How does a small protein hold on to a surface that offers mostly hydrocarbon? This site, on a MipA/OmpV family protein from Gammaproteobacteria, consists of strands rich in aliphatic and aromatic side chains, beside a loop bearing a phenylalanine, an aspartate and a lysine. The binder is a nanobody of 116 residues. Every structure and outcome here is computed, and none comes from a measurement.

Target sequence: MTSGDKSRTIKHTLSTLAAAVVLSLGSQQVSAGEWRVGANIAGGKNPFLGEDNDAALIPMIAYKGERFYANLGNPGISYFNGSSNFAGLGYSIVQTDDYNVDLVGRVRAMGLYPEDNDELEGLDDRDPGFDLGVTARWQTGFGELNAQLLADVSDTSDGQEVILSYAYPLKHGQWTLRPELGVSWQSSDLADYYFGVDTDEATARRAVYEVGSTVTPYAGIEFEYAFDQKIDLIGGVGVGRFGDEISDSPIVDEANLAGGYLGLSYKF

Starting binder: QLQLVESGGGLVQAGGSLRLSCTASGSPVIMGWFRQGPGKEREFVAVILVAIGFTYYVDSVKGRFTISRDNAKNTLYLQMNSLKSEDTAVYYCAAVTLADPGYFYWGKGTRVTVSS

Backbone model:
């Protein structure tokens, strides 16, 4: 199986997962929950050598019921903490006024396909993965605390991620603002899969490199403006910085993460 | 810094039409129209997502107003038909950019007066 065949197989698998997310949304009683559809323009710095900065128009669909929720293309600042999740499912197993604990499954939509990149000649693809995990969210008098524990279950990286964050939601008139600070810890298996260089990928200009576990601090702000009861402006900006374990990689030339998104969201 | 210049306001009889224009100096992602009538708070009228041309209108103007954009001229339009006295207001163009995504840029406004 060639590199192109593996990429085609992964795209077919991702299409199947996207269909499963859509079918899961359709299996809920829509009158009991909230549906959103939308689109945004998103952009950010690309960390990989020879890659242009990212920009894309991203359609969004999301469902939130009493306990179950699902999304595809939902924007957020998680991209800026050194990890990304593009599509996912969640089920709340504990819901109280003060805290929630959810089981989650998420597509890790990080990837690198070097075939059109002369700077990365000879490097193998880095594929998206799928994580399962647990999230906990606490509402306190001084803001919202969040913890996420994620593990790859797709045989992609076999890695883990822990995210700890603090947010302070603010409402003023039709604006909702959500500043956030956080840190992401990635296991060596996770970081090495995306940012390492194997022996058969090394060249005269690109040495073998093993990536240890790493911490990525980040900060951002998300916001919404309610035009009326059905349509919102949505957006966010964020920054982060990869740890030296990633920034020292021969295939990384931008360790500072920065980006944002801006769009509209329509609620049924 | 993005600048917005509205034009096209004026006096019109009820049932008539006007077209407002708003020329932008930068590259907005989202543009829209708000209005402020006499003694009233500023209210939302219509919005467009520039990249795909998605539009949304407040219920009171649906079917009568059309928001559109000429990308070559970087100009937003509001075609207002079947005007009512309730449409009398100062109309403001608004825009949001990726450079300042949590900030609305505003024009100075253009006055529309609908006489009965």
């Amino acid at each position: 199986m060639t590199s192109g065949d593996k990429s085609r197989t992964i795209k077919h698998t991702l299409s199947t997962l996207a269909a499963a997310v859509v079918l899961s949304l359709g299996s809920q009683q829509v009158s009991a929950g909230e549906w959103r559809v939308g689109a945004n323009i998103a952009g950010g710095k690309n960390p990989f050598l020879g890659e242009d900065n990212d920009a894309a128009l991203i359609p969004m669909i999301a469902y939130k019921g009493e306990r179950f929720y699902a999304n595809l293309g939902n924007p957020g600042i998680s991209y800026f903490n050194g990890s990304s999740n593009f599509a996912g499912l969640g089920y709340s197993i504990v819901q109280t006024d003060d805290y929630n604990v959810d089981l989650v499954g998420r597509v890790r939509a990080m990837g690198l396909y070097p075939e059109d990149n002369d700077e990365l000649e000879g490097l193998d693809d880095r594929d998206p993965g799928f994580d399962l995990g647990v999230t906990a969210r606490w509402q306190t008098g001084f803001g919202e605390l969040n913890a996420q524990l994620l593990a790859d279950v797709s045989d992609t990286s076999d890695g883990q991620e822990v995210i700890l964050s603090y947010a302070y939601p603010l409402k003023h008139g039709q604006w909702t603002l959500r500043p956030e600070l956080g840190v992401s810890w990635q296991s060596s298996d996770l970081a090495d899969y995306y940012f390492g260089v194997d022996t058969d990928e090394a060249t005269a200009r690109r040495a073998v490199y093993e990536v240890g576990s790493t911490v990525t601090p980040y900060a951002g702000i998300e916001f919404e403006y309610a035009f009326d009861q059905k349509i919102d402006l949505i957006g966010g900006v964020g920054v982060g910085r990869f740890g030296d374990e990633i920034s020292d990689s021969p295939i990384v030339d931008e360790a500072n993460l920065a980006g944002g998104y801006l769009g509209l969201s329509y609620k049924f | 810094q993005l600048q917005l210049v509205e034009s096209g306001g004026g006096l019109v009889q009820a049932g008539g039409s006007l077209r407002l224009s708003c020329t932008a100096s930068g590259s907005p992602v989202i543009m829209g129209w708000f209005r402020q009538g006499p003694g009233k708070e500023r209210e939302f009228v219509a919005v467009i997502l520039v990249a795909i041309g998605f539009t949304y209108y407040v219920d009171s103007v649906k079917g009568r107003f059309t928001i559109s954009r000429d990308n070559a001229k970087n100009t937003l339009y509001l075609q207002m038909n079947s005007l009512k006295s309730e449409d009398t207001a100062v109309y403001y163009c608004a825009a949001v950019t990726l450079a300042d995504p949590g900030y609305f840029y505003w024009g100075k406004g253009t006055r529309v007066t609908v006489s009965s």

Numbering runs sequentially along each chain, without an antibody scheme. Each variant is made from, and compared with, the working design, meaning the best so far.

## Position 52

Problem: Binder I52 rests against target L57. Is the swap I52L good or bad for predicted binding?

Solution: Neither, and the working design keeps I52. Leucine meets the same target L57, which suggests that this contact is indifferent to where the side chain branches.

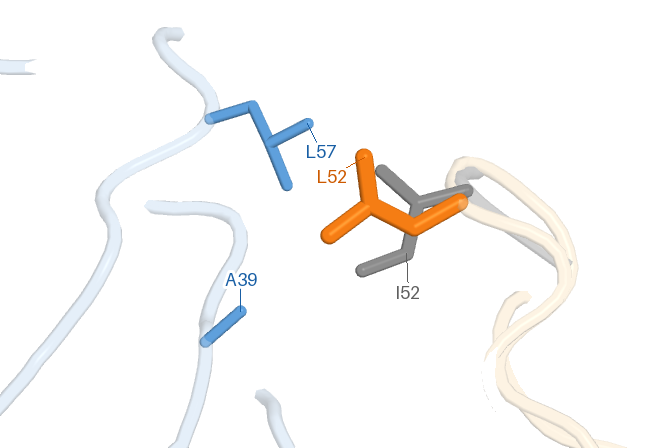
The I52L swap near target A39 and L57, with the old side chain gray, the new one orange and target residues blue. The close-ups each come from a single predicted structure, whose polar contacts are dashed; the discussion ignores those that don't recur across predictions.

## Positions 102 and 104

Problem: Binder G102 only grazes target W175 and F223, while binder F104 nestles among target W175, Y225, F227 and L233. Imagine a variant with G102R and F104L. How would its affinity compare?

Solution: Its predicted affinity is far lower, and both swaps are dropped. The variant cannot be placed reliably on the target. Losing a ring from an aromatic cluster could be responsible, as could bringing a charge beside it.

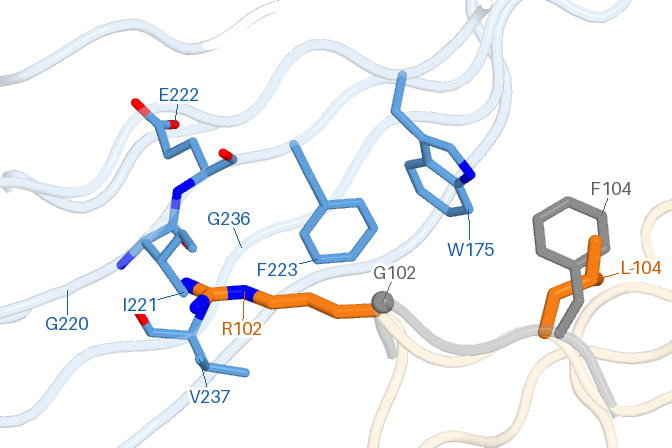
G102R and F104L, laid onto the earlier design's pose, near target W175, I221, F223 and V237.

## Positions 30 and 56

Problem: Binder I30 lies against target L233, G263 and L264. Binder Y56 hydrogen-bonds to target D228 and presses against it, I231 and Y266. Does I30V with Y56F improve binding?

Solution: No, predicted binding declines sharply, and neither swap stays. No trustworthy arrangement of the complex emerges. Valine removes a carbon from a nonpolar contact, and phenylalanine lacks the hydroxyl that presumably bonds to target D228. Either loss might matter.

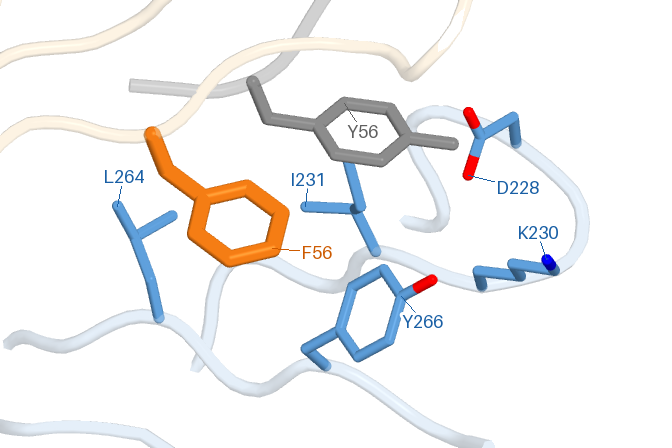
Y56F beside target D228, K230, I231, L264 and Y266.

## Position 56

Problem: Binder Y56 bridges D228 in the target's loop and I231 and Y266 on its strands. Would Y56P strengthen the grip?

Solution: No, the modelled grip weakens greatly, so tyrosine stays. The new contacts are uncertain, but this swap comes alone, which ties the loss to position 56. Proline has neither tyrosine's reach nor a hydrogen-bond donor, and it may also distort the binder's backbone.

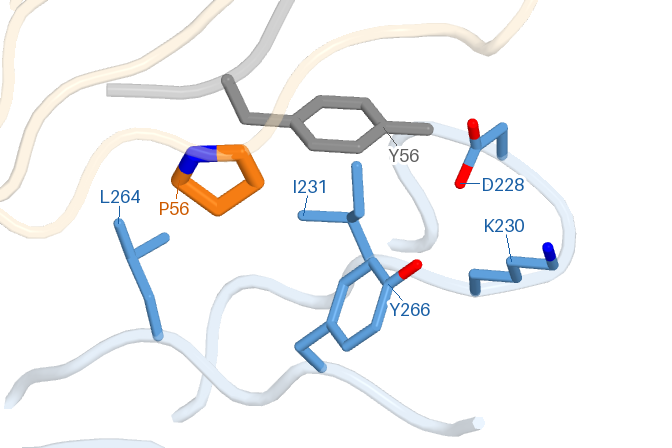
Y56P with target D228, K230, I231, L264 and Y266.

## Positions 56 and 96

Problem: Binder Y56 bonds to target D228, and binder V96 touches target L262. Would a variant with Y56F and V96Y outcompete the working design?

Solution: No, it is predicted to lose by a wide margin and is set aside. It finds no dependable position on the target. Both variants containing Y56F fare badly, casting suspicion on the missing hydroxyl, but neither isolates it. A bulky tyrosine at 96 could also crowd the interface.

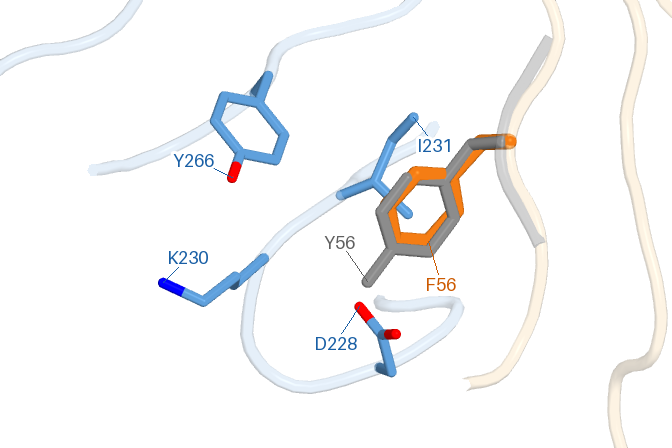
Y56F, laid onto the earlier design's pose, near target D228, K230, I231 and Y266.

## Tryptophan at 56

Problem: Binder Y56 contacts target D228, I231 and Y266. Which label fits Y56W: beneficial, detrimental or neutral?

Solution: Strongly detrimental in the prediction, so Y56 remains. Tryptophan still hydrogen-bonds to target D228 and touches I231 and Y266, but its other packing shifts from D228 to K230. A ring and a donor appear insufficient; tyrosine's particular size and geometry probably count too.

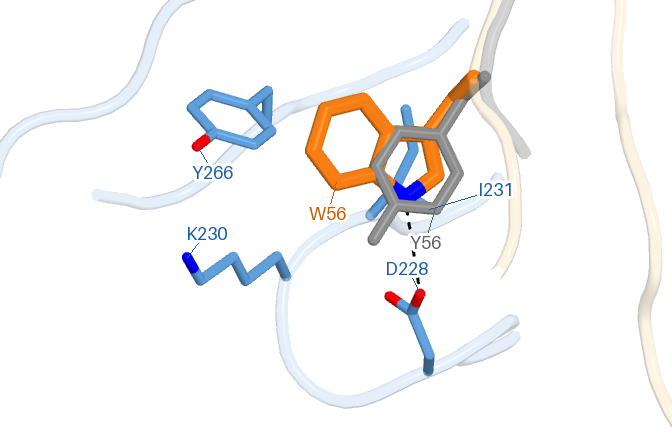
Y56W among target D228, K230, I231 and Y266.

## Positions 56 and 102

Problem: Binder Y56 pairs with the acidic target D228, and binder G102 skims target W175 and F223. Is Y56K with G102M good or bad for binding?

Solution: Very bad for predicted binding, and the pair is discarded. The modelled complex is too uncertain to show contacts. Lysine could in principle form a salt bridge with aspartate, but its flexible chain probably cannot replace a ring's packing. Methionine's share is unknown.

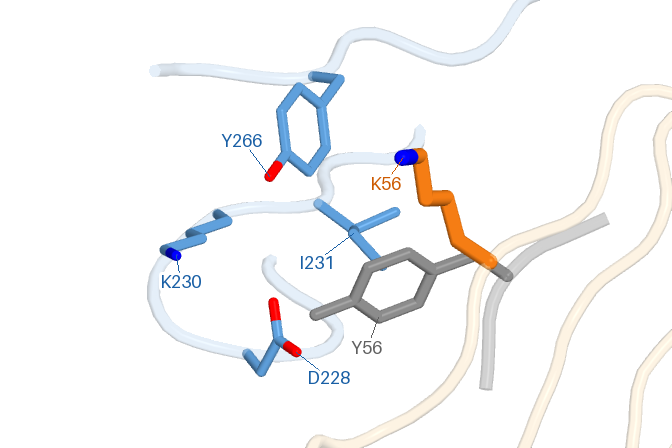
Y56K near target D228, K230, I231 and Y266.

## Position 96

Problem: Binder V96 sits against L262 on a target strand. Imagine a variant differing only by V96T. How would its affinity compare?

Solution: Its predicted affinity is higher, and it becomes the working design. T96 touches target L233 instead, and binder L98 gains contact with target I41 and Y261. Threonine keeps valine's branched shape while trading a methyl for a hydroxyl. The benefit may therefore be indirect, with the neighboring binder loop settling differently on the strands.

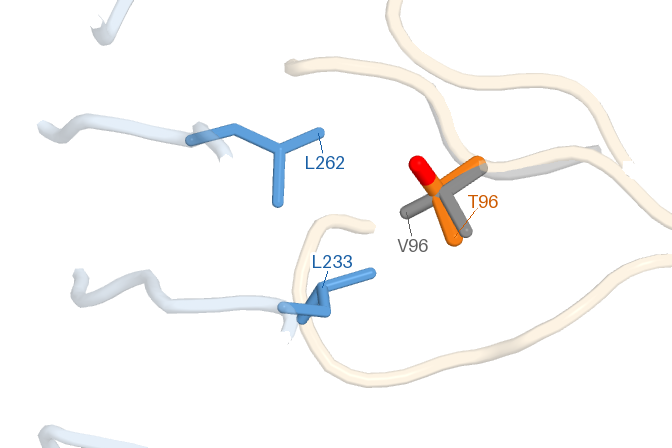
V96T with target L233 and L262.

## Positions 49 and 51

Problem: In the working design, binder L49 touches target A39 and L264, and binder A51 touches target I41. Does L49F with A51P improve binding?

Solution: Yes, predicted binding improves, and both swaps carry forward. F49 keeps leucine's partners and also reaches target N40, L57 and G263, while P51 stays on target I41. The ring plausibly covers more of the strands, and proline may stiffen its loop, but their contributions cannot be separated.

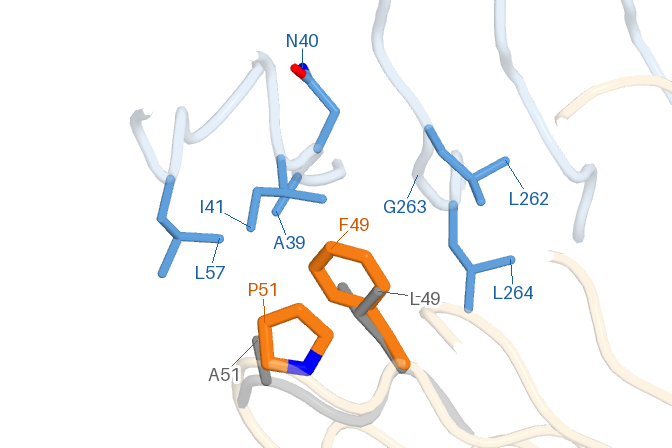
L49F and A51P against target A39, N40, I41, L57, G263 and L264.

## Positions 56 and 98

Problem: Binder Y56 still engages target D228, I231 and Y266, and binder L98 now leans on target Y261. Would Y56T with L98I strengthen the grip?

Solution: No, the computed grip is much weaker, and neither swap is kept. T56 retains only target I231 and loses the hydrogen bond, while I98 meets target I41 in place of Y261. Threonine seems too short to do tyrosine's job, though the change at 98 may add to the loss.

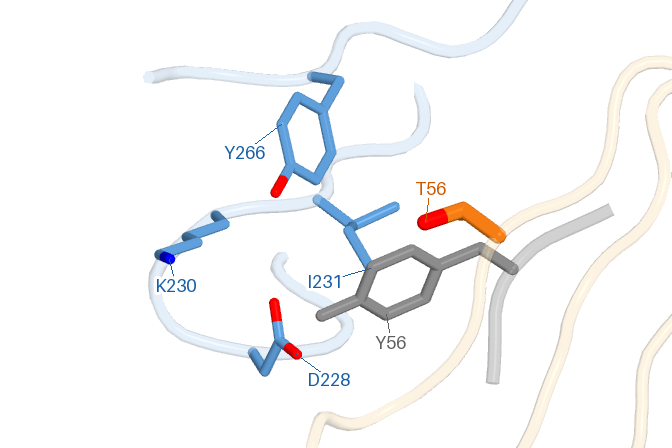
Y56T beside target D228, K230, I231 and Y266.

## Positions 29 and 102

Problem: Binder V29 contacts target I41 and L262, and binder G102 lies at the fringe of target W175 and F223. Would a variant with V29G and G102E outcompete the working design?

Solution: No, it is expected to lose heavily, so the working design stands. G29 scarcely reaches target L262, and E102 lies against target F223. Stripping away nonpolar packing and setting a carboxylate on an oily surface are both plausible costs.

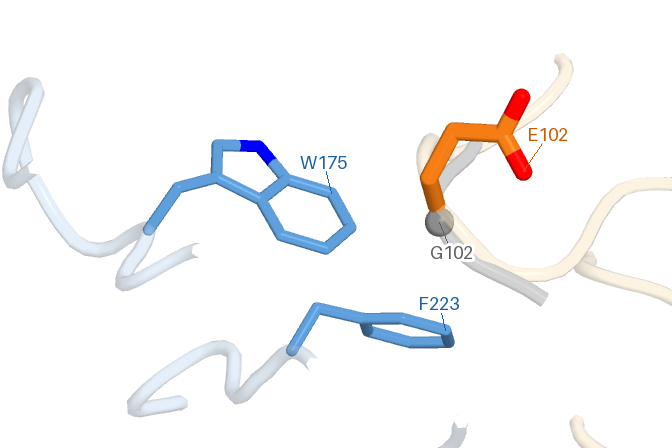
G102E near target W175 and F223.

## Position 102

Problem: Binder G102, having no side chain, just brushes target W175 and F223. Is G102L beneficial, detrimental or neutral?

Solution: Neutral in the prediction, and glycine stays. Leucine reaches target I221 and F223, so there seems to be room for a nonpolar side chain. The contacts do not explain why the added packing brings no gain.

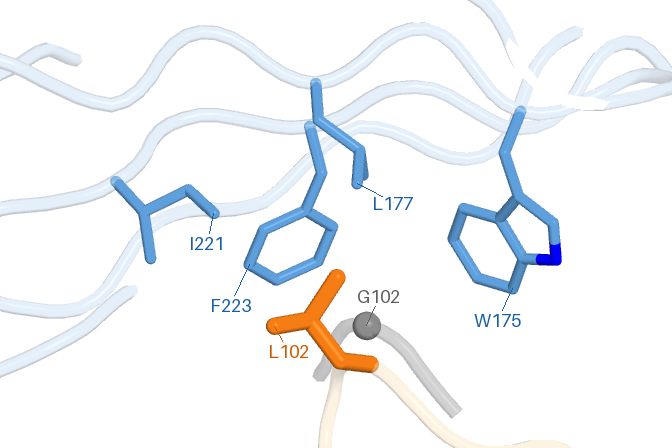
G102L with target W175, L177, I221 and F223.

## Positions 101 and 102

Problem: Binder P101 fits against target F223, V237 and L262, while binder G102 makes glancing contact with target W175 and F223. Is P101L with G102E good or bad for binding?

Solution: Very bad, as computed, and both swaps are rejected. No convincing bound arrangement appears. Proline may both supply packing and shape the binder's loop, and glutamate again brings charge toward nonpolar residues. Neither swap is tested alone.

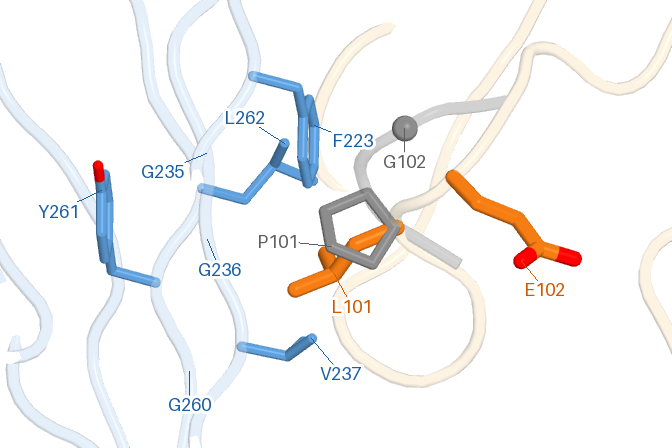
P101L and G102E near target F223, V237, Y261 and L262.

## Positions 52 and 100

Problem: Binder I52 touches target L57, and binder D100 has no consistent partner on the target. Imagine a variant with I52T and D100S. How would its affinity compare?

Solution: Its predicted affinity is higher, and both swaps join the working design. T52 still meets target L57 and S100 still lacks a steady partner, so the contacts leave the gain unexplained. Removing a charge near a nonpolar surface is one possibility.

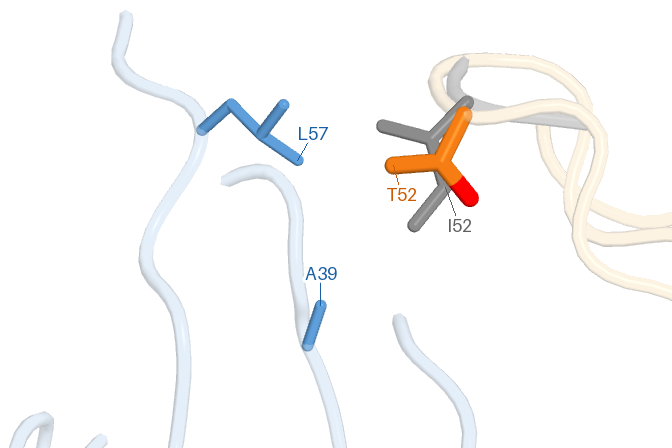
I52T beside target A39 and L57.

## What this target wants

The best design overall carries L49F, A51P, I52T, V96T and D100S. It is predicted to bind far better than the start, and its interface is modelled with confidence.

Final binder: QLQLVESGGGLVQAGGSLRLSCTASGSPVIMGWFRQGPGKEREFVAVIFVPTGFTYYVDSVKGRFTISRDNAKNTLYLQMNSLKSEDTAVYYCAATTLASPGYFYWGKGTRVTVSS

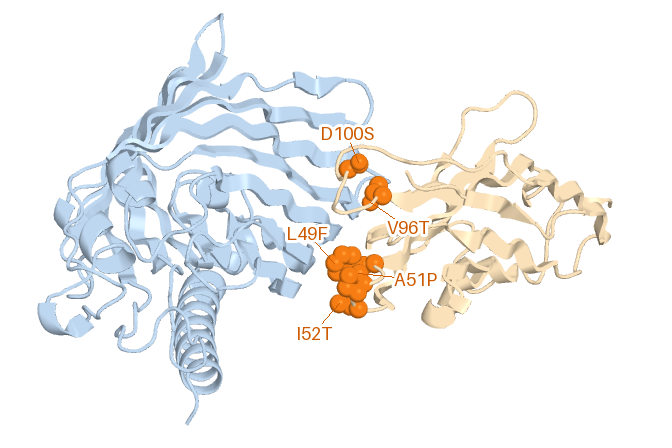
The whole final complex, with the target pale blue, the binder pale orange and side chains that differ from the start as orange spheres.

The predictions favor a broad nonpolar face with a well-fitted polar anchor. That anchor is binder Y56, which bonds to target D228 while lying against I231 and Y266. Binder F34, F44, V47 and F104 gather around target F227, with F104 extending to target W175, Y225 and L233. Binder V29, I30, F54, L98 and P101 cover the strands with nonpolar side chains.

The predictions also favor phenylalanine at binder position 49 together with proline at 51, threonine at 96, and threonine at 52 together with serine at 100. Small polar residues thus have a place even beside this oily site, and position 102 accepts glycine or leucine about equally.

They argue most clearly against replacing binder Y56, even with another aromatic residue. They also suggest avoiding charge at 102, smaller side chains at 29, 30 or 104, a bulky ring at 96, and loss of the proline at 101, although each of those warnings rests on swaps made in pairs.